Designing an antibody Fv against a DUF2262 domain-containing protein

Our target was a DUF2262 domain-containing protein from Bacillota, or possibly one domain of it. The site spanned several strands, their neighbouring loops and a stretch of helix.

The target sequence was: MNFDESLQQYTYEHEGVTFVWDEEPDCDFIDKVELLSKNYQENLNRIINFMLADLKEMYGEVSEEDVKNKLGKPIIDYNQGIVSYCEQTFDDWHLFEFEFLDDQFETLKCFSVNG

The binder, an antibody Fv, started as: VH: EVQLVESGGGLVQPGGSLRLSCAASGFTLSIFATNWVRQAPGKGLEWVGEIGPEAYKGTTHYAESVKGRFTISRDDSKNSLYLQMNSLKTEDTAVYYCARLRQASLFLRRRGENESPWGQGTTVTVSS VL: DIVMTQTPLSLSVTPGQPASISCKSSQSLLTKSGRKFLNWVLQKPGQSPQRLIYEVSNRDSGVPDRFSGSGSGTDFTLKISRVEAEDVGVYYCMQSIYPPTFGQGTKLEIK

Modelled complex:
């Protein structure tokens, strides 16, 4: 567990997903991290479809495969229910983010392209 | 209180160089995009360039009118932003502001987001 | 780049009367997710610019409720219900997508 100076948050990486906290997490955080990492990967197609219309509006012709290849590593703040993409390669100006309301990523809200 | 303070303006001849500074207080500069905006005498506001948050690797972007001549950098240890201006032209004469212009993201909101500070400006005069 | 066009460029108003400033963008500034990239900035005489309205209609802290913003897609309006002497200055609309761009400015004066 390391404090990341660029994010100004504590971070932990698990299987291509970065988790963040403003304060050091409880010692049992691993169970939550493992659950969310698995569920994120298993539900990636739904997550992509959720954001696809907005990405087409912003970037033109965009396929599901384009999103999969360009989205980059997710950053998950499960205390706030937010997923962020700071390494997306559609451009080099924006952060993508959305809210999730459950550990299965079934209810997703407020996808945005932010700077 | 969230603040930005510019310095380093002055009189310089065409072809000369000048370095402007912008000191931030009340927030961590590296987690926000920060911009330079200028205003020529009697004119409107013109965006000059931007340095992105460190999470975007601090990528810089510039208005076409200054690209190749101006360079934006950030020193996180001093919580400060810089504008290096080279090959100055008379049309670069302006008051230069540093400012946060971009919309706050949900990810960034809890860090003093939603504020849009502007500095007081520093004057650059490019004249023979 | 997104072009921002303001009308009028100059406005002279009797104190206590309303004022309205129009801003049009060359592209939509609203996303389907509900984010809104239109802001209003005021520069009072002898001062640096300050944000007045963010995300089309939200007043920044300390901004009187006589100021209101509205708009859709590409057409936006700033209204002042009753102009006061302290409202003089130049009003800019600004889009915050990429690169940030400003309207030409609208100079508000008291008759």
């Amino acid at each position: 567990m390391n404090f990341d100076e660029s994010l100004q948050q504590y971070t932990y990486e698990h299987e291509g997903v970065t988790f963040v906290w403003d304060e050091e997490p409880d010692c049992d955080f691993i169970d939550k991290v493992e659950l969310l990492s698995k569920n994120y990967q298993e539900n990636l197609n739904r997550i992509i479809n959720f954001m696809l219309a907005d990405l087409k509006e912003m970037y033109g012709e965009v396929s599901e495969e384009d999103v999969k290849n360009k989205l980059g590593k997710p950053i998950i703040d499960y205390n706030q229910g937010i997923v962020s993409y700071c390494e997306q390669t559609f451009d080099d100006w924006h952060l993508f983010e959305f809210e999730f309301l459950d550990d299965q990523f079934e209810t997703l809200k407020c996808f945005s392209v932010n700077g | 209180e969230v603040q930005l303070v510019e310095s380093g303006g002055g009189l310089v001849q065409p072809g000369g160089s000048l370095r402007l500074s912008c000191a931030a207080s009340g927030f961590t500069l590296s987690i926000f995009a920060t911009n330079w905006v200028r205003q020529a005498p009697g004119k409107g506001l013109e965006w000059v360039g931007e340095i992105g948050p460190e999470a975007y690797k601090g990528t810089t972007h510039y208005a076409e009118s200054v690209k190749g001549r101006f360079t934006i950098s950030r020193d996180d240890s001093k919580n400060s932003l810089y504008l290096q201006m080279n090959s100055l032209k008379t049309e670069d004469t302006a008051v230069y502001y540093c400012a946060r212009l971009r919309q706050a993201s949900l990810f960034l909101r809890r860090r003093g987001e939603n504020e849009s500070p502007w500095g007081q400006g520093t004057t650059v005069t490019v004249s023979s | 780049d997104i072009v921002m066009t303001q009308t009028p460029l100059s406005l002279s108003v009797t104190p206590g009367q309303p004022a309205s400033i129009s801003c049009k963008s060359s592209q939509s500034l609203l996303t389907k997710s509900g984010r809104k990239f239109l802001n209003w900035v005021l520069q009072k005489p002898g001062q640096s610019p300050q944000r007045l309205i963010y995300e089309v209609s939200n007043r920044d802290s300390g901004v009187p409720d006589r100021f209101s913003g509205s708009g859709s897609g590409t057409d936006f309006t700033l209204k002042i219900s009753r102009v006061e002497a302290e409202d003089v200055g130049v009003y800019y609309c600004m889009q915050s997508i990429y690169p940030p761009t400003f309207g030409q400015g609208t100079k508000l004066e008291i008759k």

I'll prefix binder residues with H: for the heavy chain and L: for the light chain, and anything unprefixed belongs to the target. Numbering runs sequentially along each chain. Every structure here was modelled and every outcome predicted from those models, with nothing measured. Each candidate was made from the best design so far, the incumbent, and compared with it.

Carrying H:I31L, the first candidate was predicted to bind about as well as the starting design. H:Ile31, in CDR-H1, only grazed the target's Ser6 and Gln8, whereas leucine rested against Leu7 and Gln8. Moving the side chain's branch point thus altered the fit against this loop without evident benefit, and isoleucine stayed.

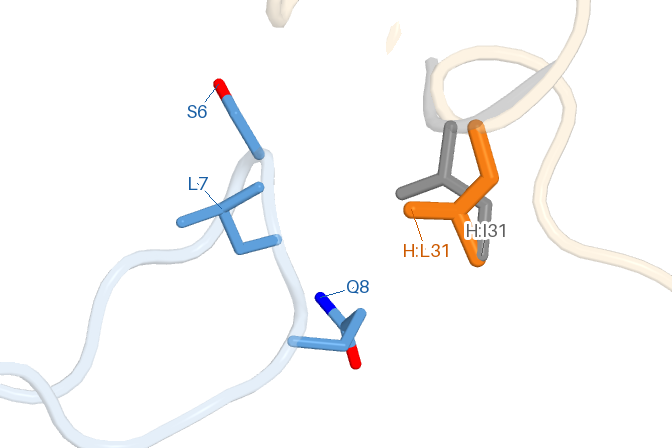
H:I31L is shown with the old side chain in gray, the new one in orange, and target Ser6, Leu7 and Gln8 in blue. Only one of the repeated predictions is pictured each time, with dashes for its possible hydrogen bonds; some don't hold up in repeat predictions, and the text doesn't count them.

With H:R111K, the modelled hold on the target was essentially unchanged. H:Arg111, in CDR-H3, brushed Leu7 and Asp22, while lysine formed a salt bridge with Asp22. Both offer a positive charge to that carboxylate, which may explain the tie. Arginine was kept.

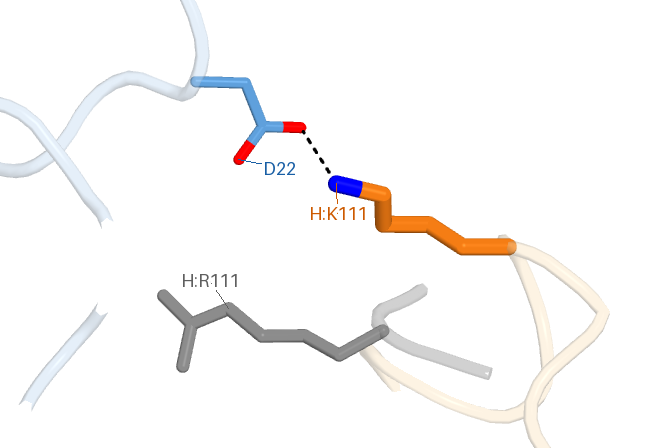
H:R111K is shown beside target Asp22, with the old binder laid onto the new pose.

In our computational screen, H:F107W was predicted to leave binding much as it was. H:Phe107, in CDR-H3, lay against Gln9 and hydrogen-bonded through its backbone to Glu97. Tryptophan did the same, while also reaching Ile82 and hydrogen-bonding to Asp77. The contacts did not explain why these additions brought nothing, and the incumbent stood.

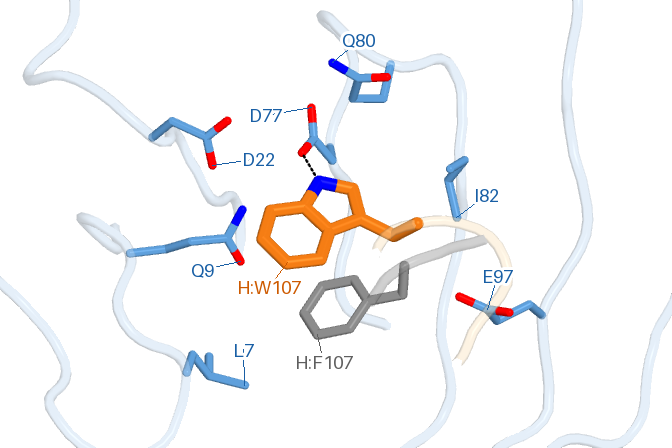
H:F107W is shown among target residues including Gln9, Asp77, Ile82 and Glu97.

Carrying H:I31F, the binder was expected to be weaker than the incumbent, so the change was dropped. Isoleucine had sat lightly beside Ser6 and Gln8, but with phenylalanine the complex could not be modelled reliably. A rigid ring may have been too bulky beside that loop, though there were no trustworthy contacts to check this against.

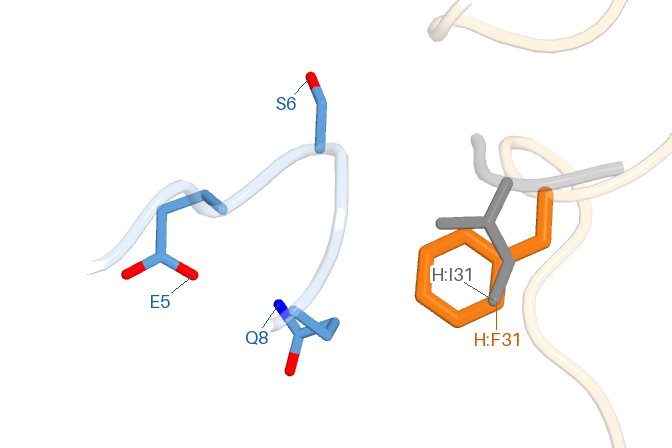
H:I31F is shown with target Glu5, Ser6 and Gln8.

With L:S33R, the predicted hold loosened. L:Ser33, in CDR-L1, nestled against Phe111 and hydrogen-bonded to its backbone. The arginine candidate had no dependable placement on the target, so I can only suggest that a long, charged side chain was ill suited to where a small hydroxyl had approached the main chain. Serine stayed.

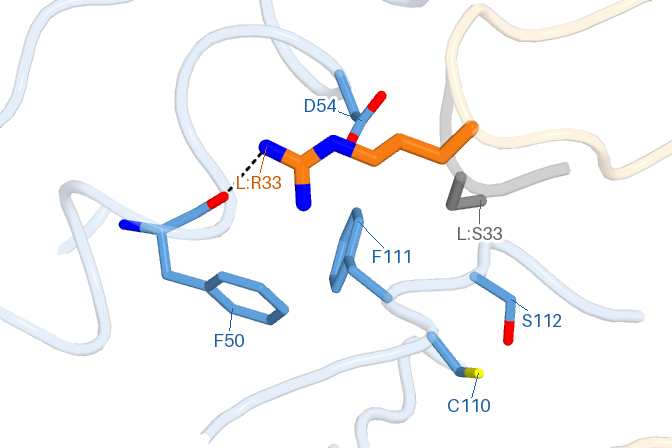
L:S33R is shown with target Phe50, Asp54, Cys110, Phe111 and Ser112.

Our screen predicted that H:I31N would weaken binding. Isoleucine's light touch on Ser6 and Gln8 gave way to a pose too uncertain to read. Asparagine is similar in size but polar, so alongside leucine and phenylalanine it suggested a preference for a medium-sized aliphatic side chain. The change was set aside.

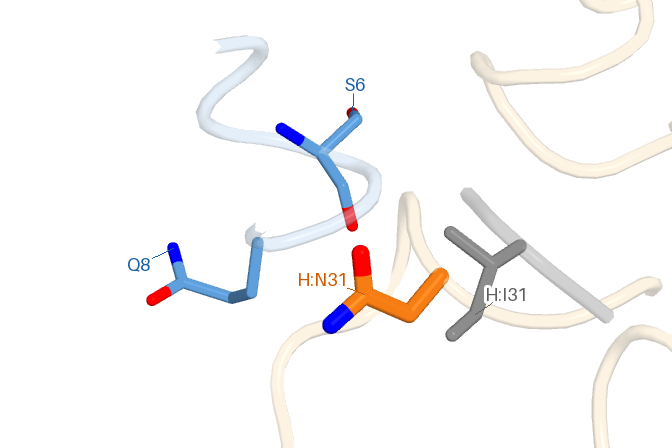
H:I31N is shown next to target Ser6 and Gln8.

Carrying H:A55L, the binder was computed to be about level with the incumbent. H:Ala55, in CDR-H2, touched Cys86, and leucine extended that contact to Leu7. Elsewhere, H:Arg102 gained a hydrogen bond to the Gly115 backbone, and L:Arg35 gained one to Ser112. There was apparently room for a larger hydrophobic group but little reward for it, and alanine remained.

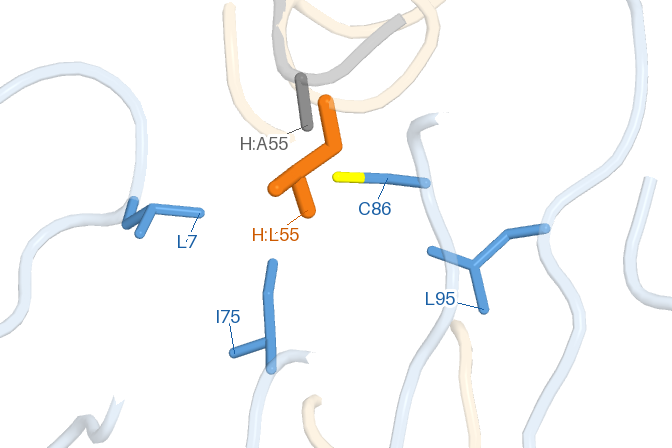
H:A55L is shown with target Leu7, Ile75, Cys86 and Leu95.

With L:F37Y, the modelled hold tightened. L:Phe37, in CDR-L1, had scarcely reached Val113, whereas tyrosine settled against it and hydrogen-bonded to its backbone. The added hydroxyl probably anchored the ring to a polar group on that strand. The surroundings shifted too: H:Leu106 met Phe98 and Ser112, L:Ser33 met Cys110, and H:Tyr56 lost its hydrogen bond to the Leu95 backbone. This candidate became the incumbent.

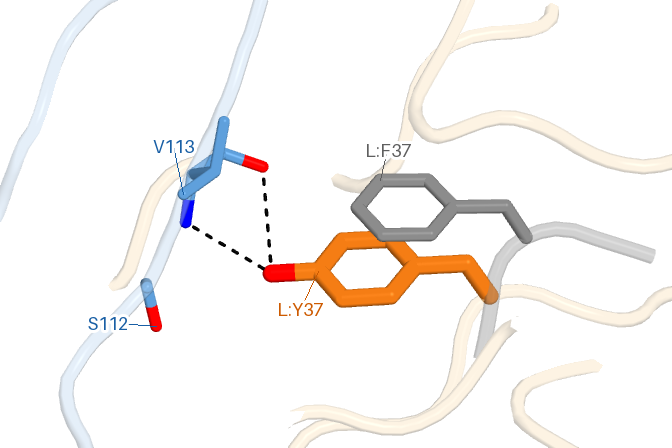
L:F37Y is shown beside target Ser112 and Val113.

In the screen, H:F107S was predicted to strengthen binding. In the incumbent, the phenylalanine leaned on Gln9 and Gln80. Serine gave up that packing and hydrogen-bonded to Glu97 through both its backbone and its side chain. Nearby, H:Arg111 came to rest on Gln9 and Asp22, while H:Arg110 lost its packing against Glu99. Since tryptophan had brought no gain, a small donor for the Glu97 carboxylate seemed more useful here than aromatic bulk. The serine was carried forward with L:F37Y.

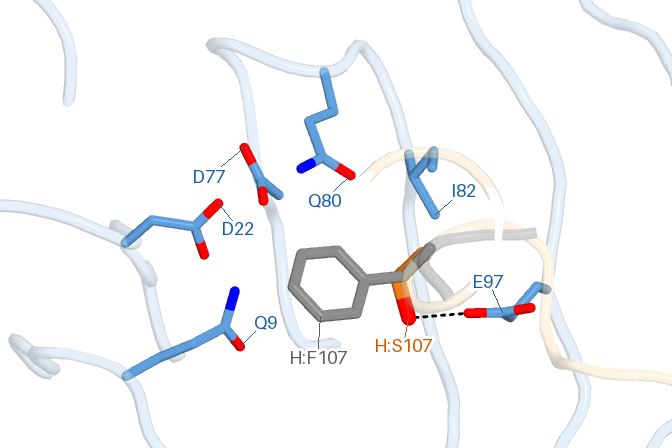
H:F107S is shown among target residues including Gln9, Gln80, Ile82 and Glu97.

Carrying H:Y56M, the binder was expected to be stronger than the incumbent. H:Tyr56, in CDR-H2, had by then been lying against Cys86, Leu95 and Gly115, with no hydrogen bond. Methionine lay against Cys86, His94 and Leu95, and its flexible, nonpolar chain may have fitted this patch more easily. H:Gln103 gained a backbone-to-backbone hydrogen bond with Gly115, and the backbone of L:Lys32 bonded to Glu57. In exchange, H:Pro53 left Gly115, and H:Ala55 left Ser6 and Leu7. Some of the benefit may therefore have come from the whole Fv reseating. Methionine joined the incumbent.

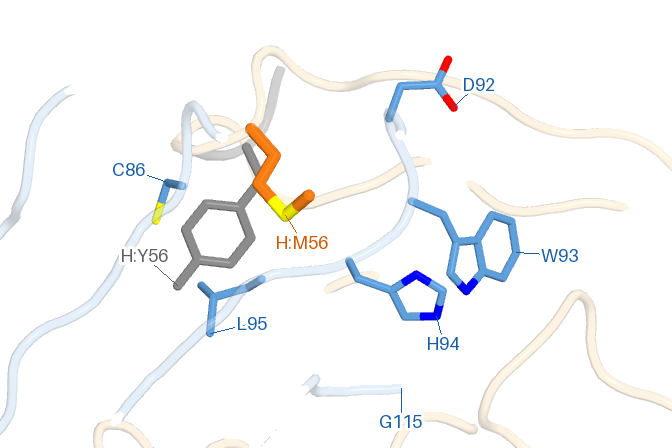
H:Y56M is shown among target residues including Cys86, His94, Leu95 and Gly115.

With H:I31L, now made on this incumbent, the predicted hold loosened. Isoleucine and leucine both sat against Leu7 and Gln8, so the local contacts offered no explanation, but the backbone bond between H:Gln103 and Gly115 disappeared. A swap that had been neutral earlier may have disturbed the newer seating, a reminder that a change's effect can depend on its background. Isoleucine was retained.

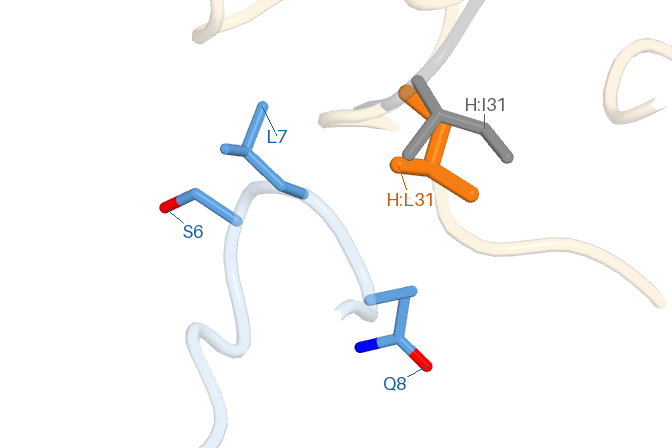
H:I31L is shown against target Ser6, Leu7 and Gln8.

Our screen predicted that L:R35N would leave binding about the same. L:Arg35, in CDR-L1, contacted Ser112 and hydrogen-bonded to Asn114. Asparagine kept the Ser112 contact and bonded to the Phe111 backbone instead. Meanwhile H:Leu106 reached Ile75, and H:Arg109 formed a salt bridge with Glu99. One set of interactions seemed to stand in for another, and the incumbent was left alone.

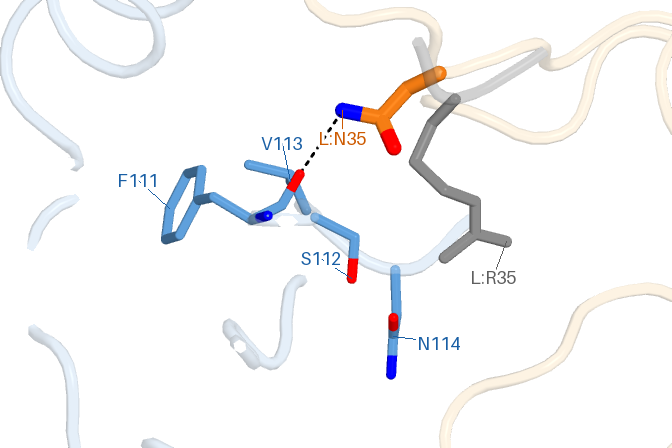
L:R35N is shown with target Phe111, Ser112, Val113 and Asn114.

Carrying H:R111S, the binder was computed to be weaker than the incumbent. H:Arg111 was by now well engaged, with a hydrogen bond to the Leu7 backbone, packing against Gln9 and a salt bridge to Asp22. Serine made no lasting contact, presumably lacking both the reach and the charge, and the bond from H:Gln103 to Gly115 went as well. The change was discarded.

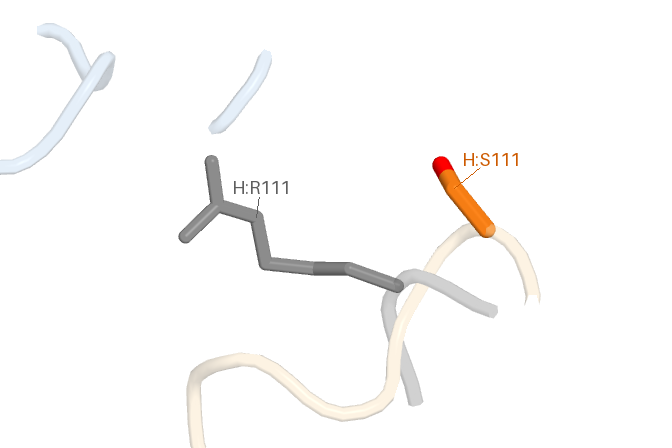
H:R111S is shown with the old binder laid onto the new pose and no target residue close enough to draw.

With H:R102V, the modelled hold slackened. H:Arg102, in CDR-H3, lay against Trp93 and Gly115 and hydrogen-bonded to the Trp93 backbone. Valine, short and without a side-chain donor, merely skimmed Gly115, and H:Gln103 again lost its bond there. H:Glu50 gained a hydrogen bond to Trp93, L:Tyr37 gained packing against Val113, and the L:Lys32 backbone switched from Glu57 to Asp54. These adjustments apparently fell short of replacing the arginine, which stayed.

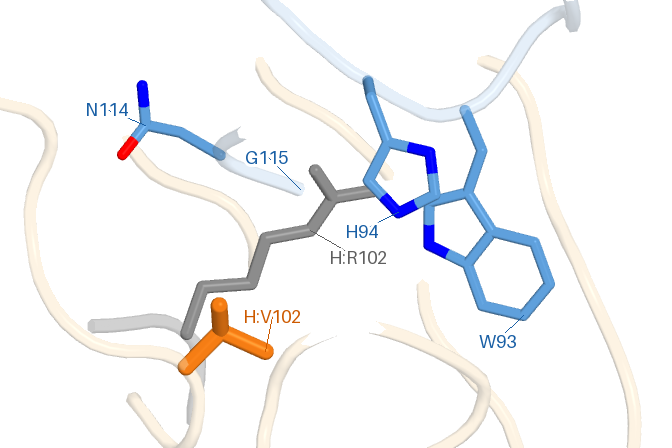
H:R102V is shown with target Trp93, His94, Asn114 and Gly115.

In the screen, H:R111E was predicted to weaken binding. Arginine's contacts with Leu7, Gln9 and Asp22 vanished, glutamate found no steady partner, and L:Arg35 lost its packing against Ser112. Repulsion from Asp22 was plausible, although serine had suggested that losing the long, positive side chain was harmful enough on its own. The incumbent stood.

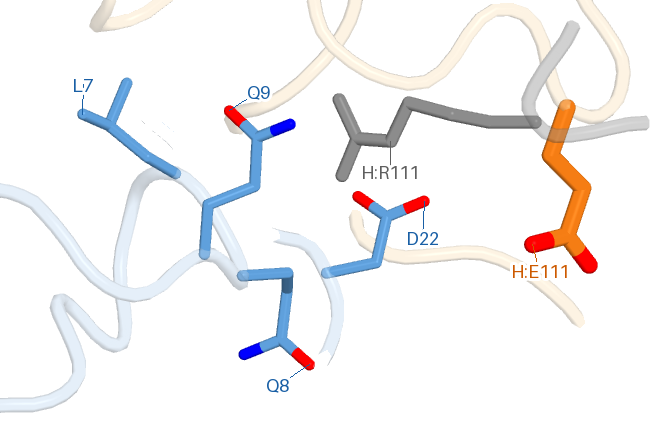
H:R111E is shown with target Leu7, Gln8, Gln9 and Asp22.

The best design of the series therefore combined L:F37Y, H:F107S and H:Y56M. It ranked far above the start in predicted binding, and its interface was modelled with confidence.

Its sequence was: VH: EVQLVESGGGLVQPGGSLRLSCAASGFTLSIFATNWVRQAPGKGLEWVGEIGPEAMKGTTHYAESVKGRFTISRDDSKNSLYLQMNSLKTEDTAVYYCARLRQASLSLRRRGENESPWGQGTTVTVSS VL: DIVMTQTPLSLSVTPGQPASISCKSSQSLLTKSGRKYLNWVLQKPGQSPQRLIYEVSNRDSGVPDRFSGSGSGTDFTLKISRVEAEDVGVYYCMQSIYPPTFGQGTKLEIK

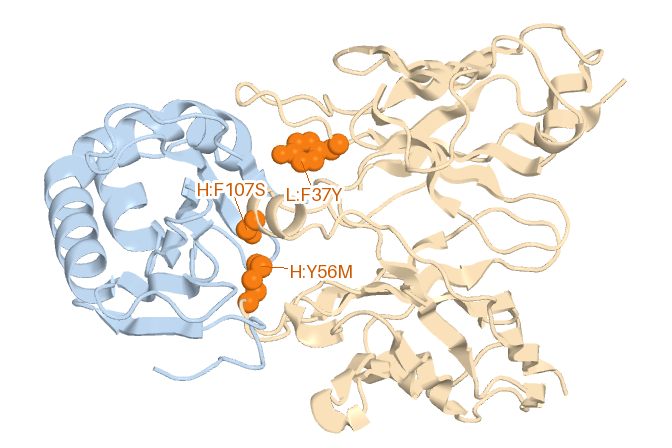
The whole final complex is shown with the target in pale blue, the binder in pale orange, and the side chains changed by L:F37Y, H:F107S and H:Y56M as orange spheres.

So what did this target want from a binder? Along its strands, the predictions favored well-placed hydroxyls, with L:Tyr37 bonding to the Val113 backbone and H:Ser107 to Glu97. Against Cys86, His94 and Leu95, they favored the flexible, nonpolar H:Met56. They also favored long, positive side chains in CDR-H3, namely H:Arg102 across Trp93 and Gly115, and H:Arg111 beside Asp22, where lysine had tied in the starting background. The aliphatic H:Ile31 by Leu7 and Gln8 and the small L:Ser33 by Phe111 were best left in place.

The predictions argued against shortening either of those arginines, putting an acid near Asp22, replacing H:Ile31 with a ring or a polar group (or even leucine, in the best design), and substituting arginine for L:Ser33. Extra bulk at H:55 or H:107 was tolerated, but its added contacts brought no predicted gain in binding.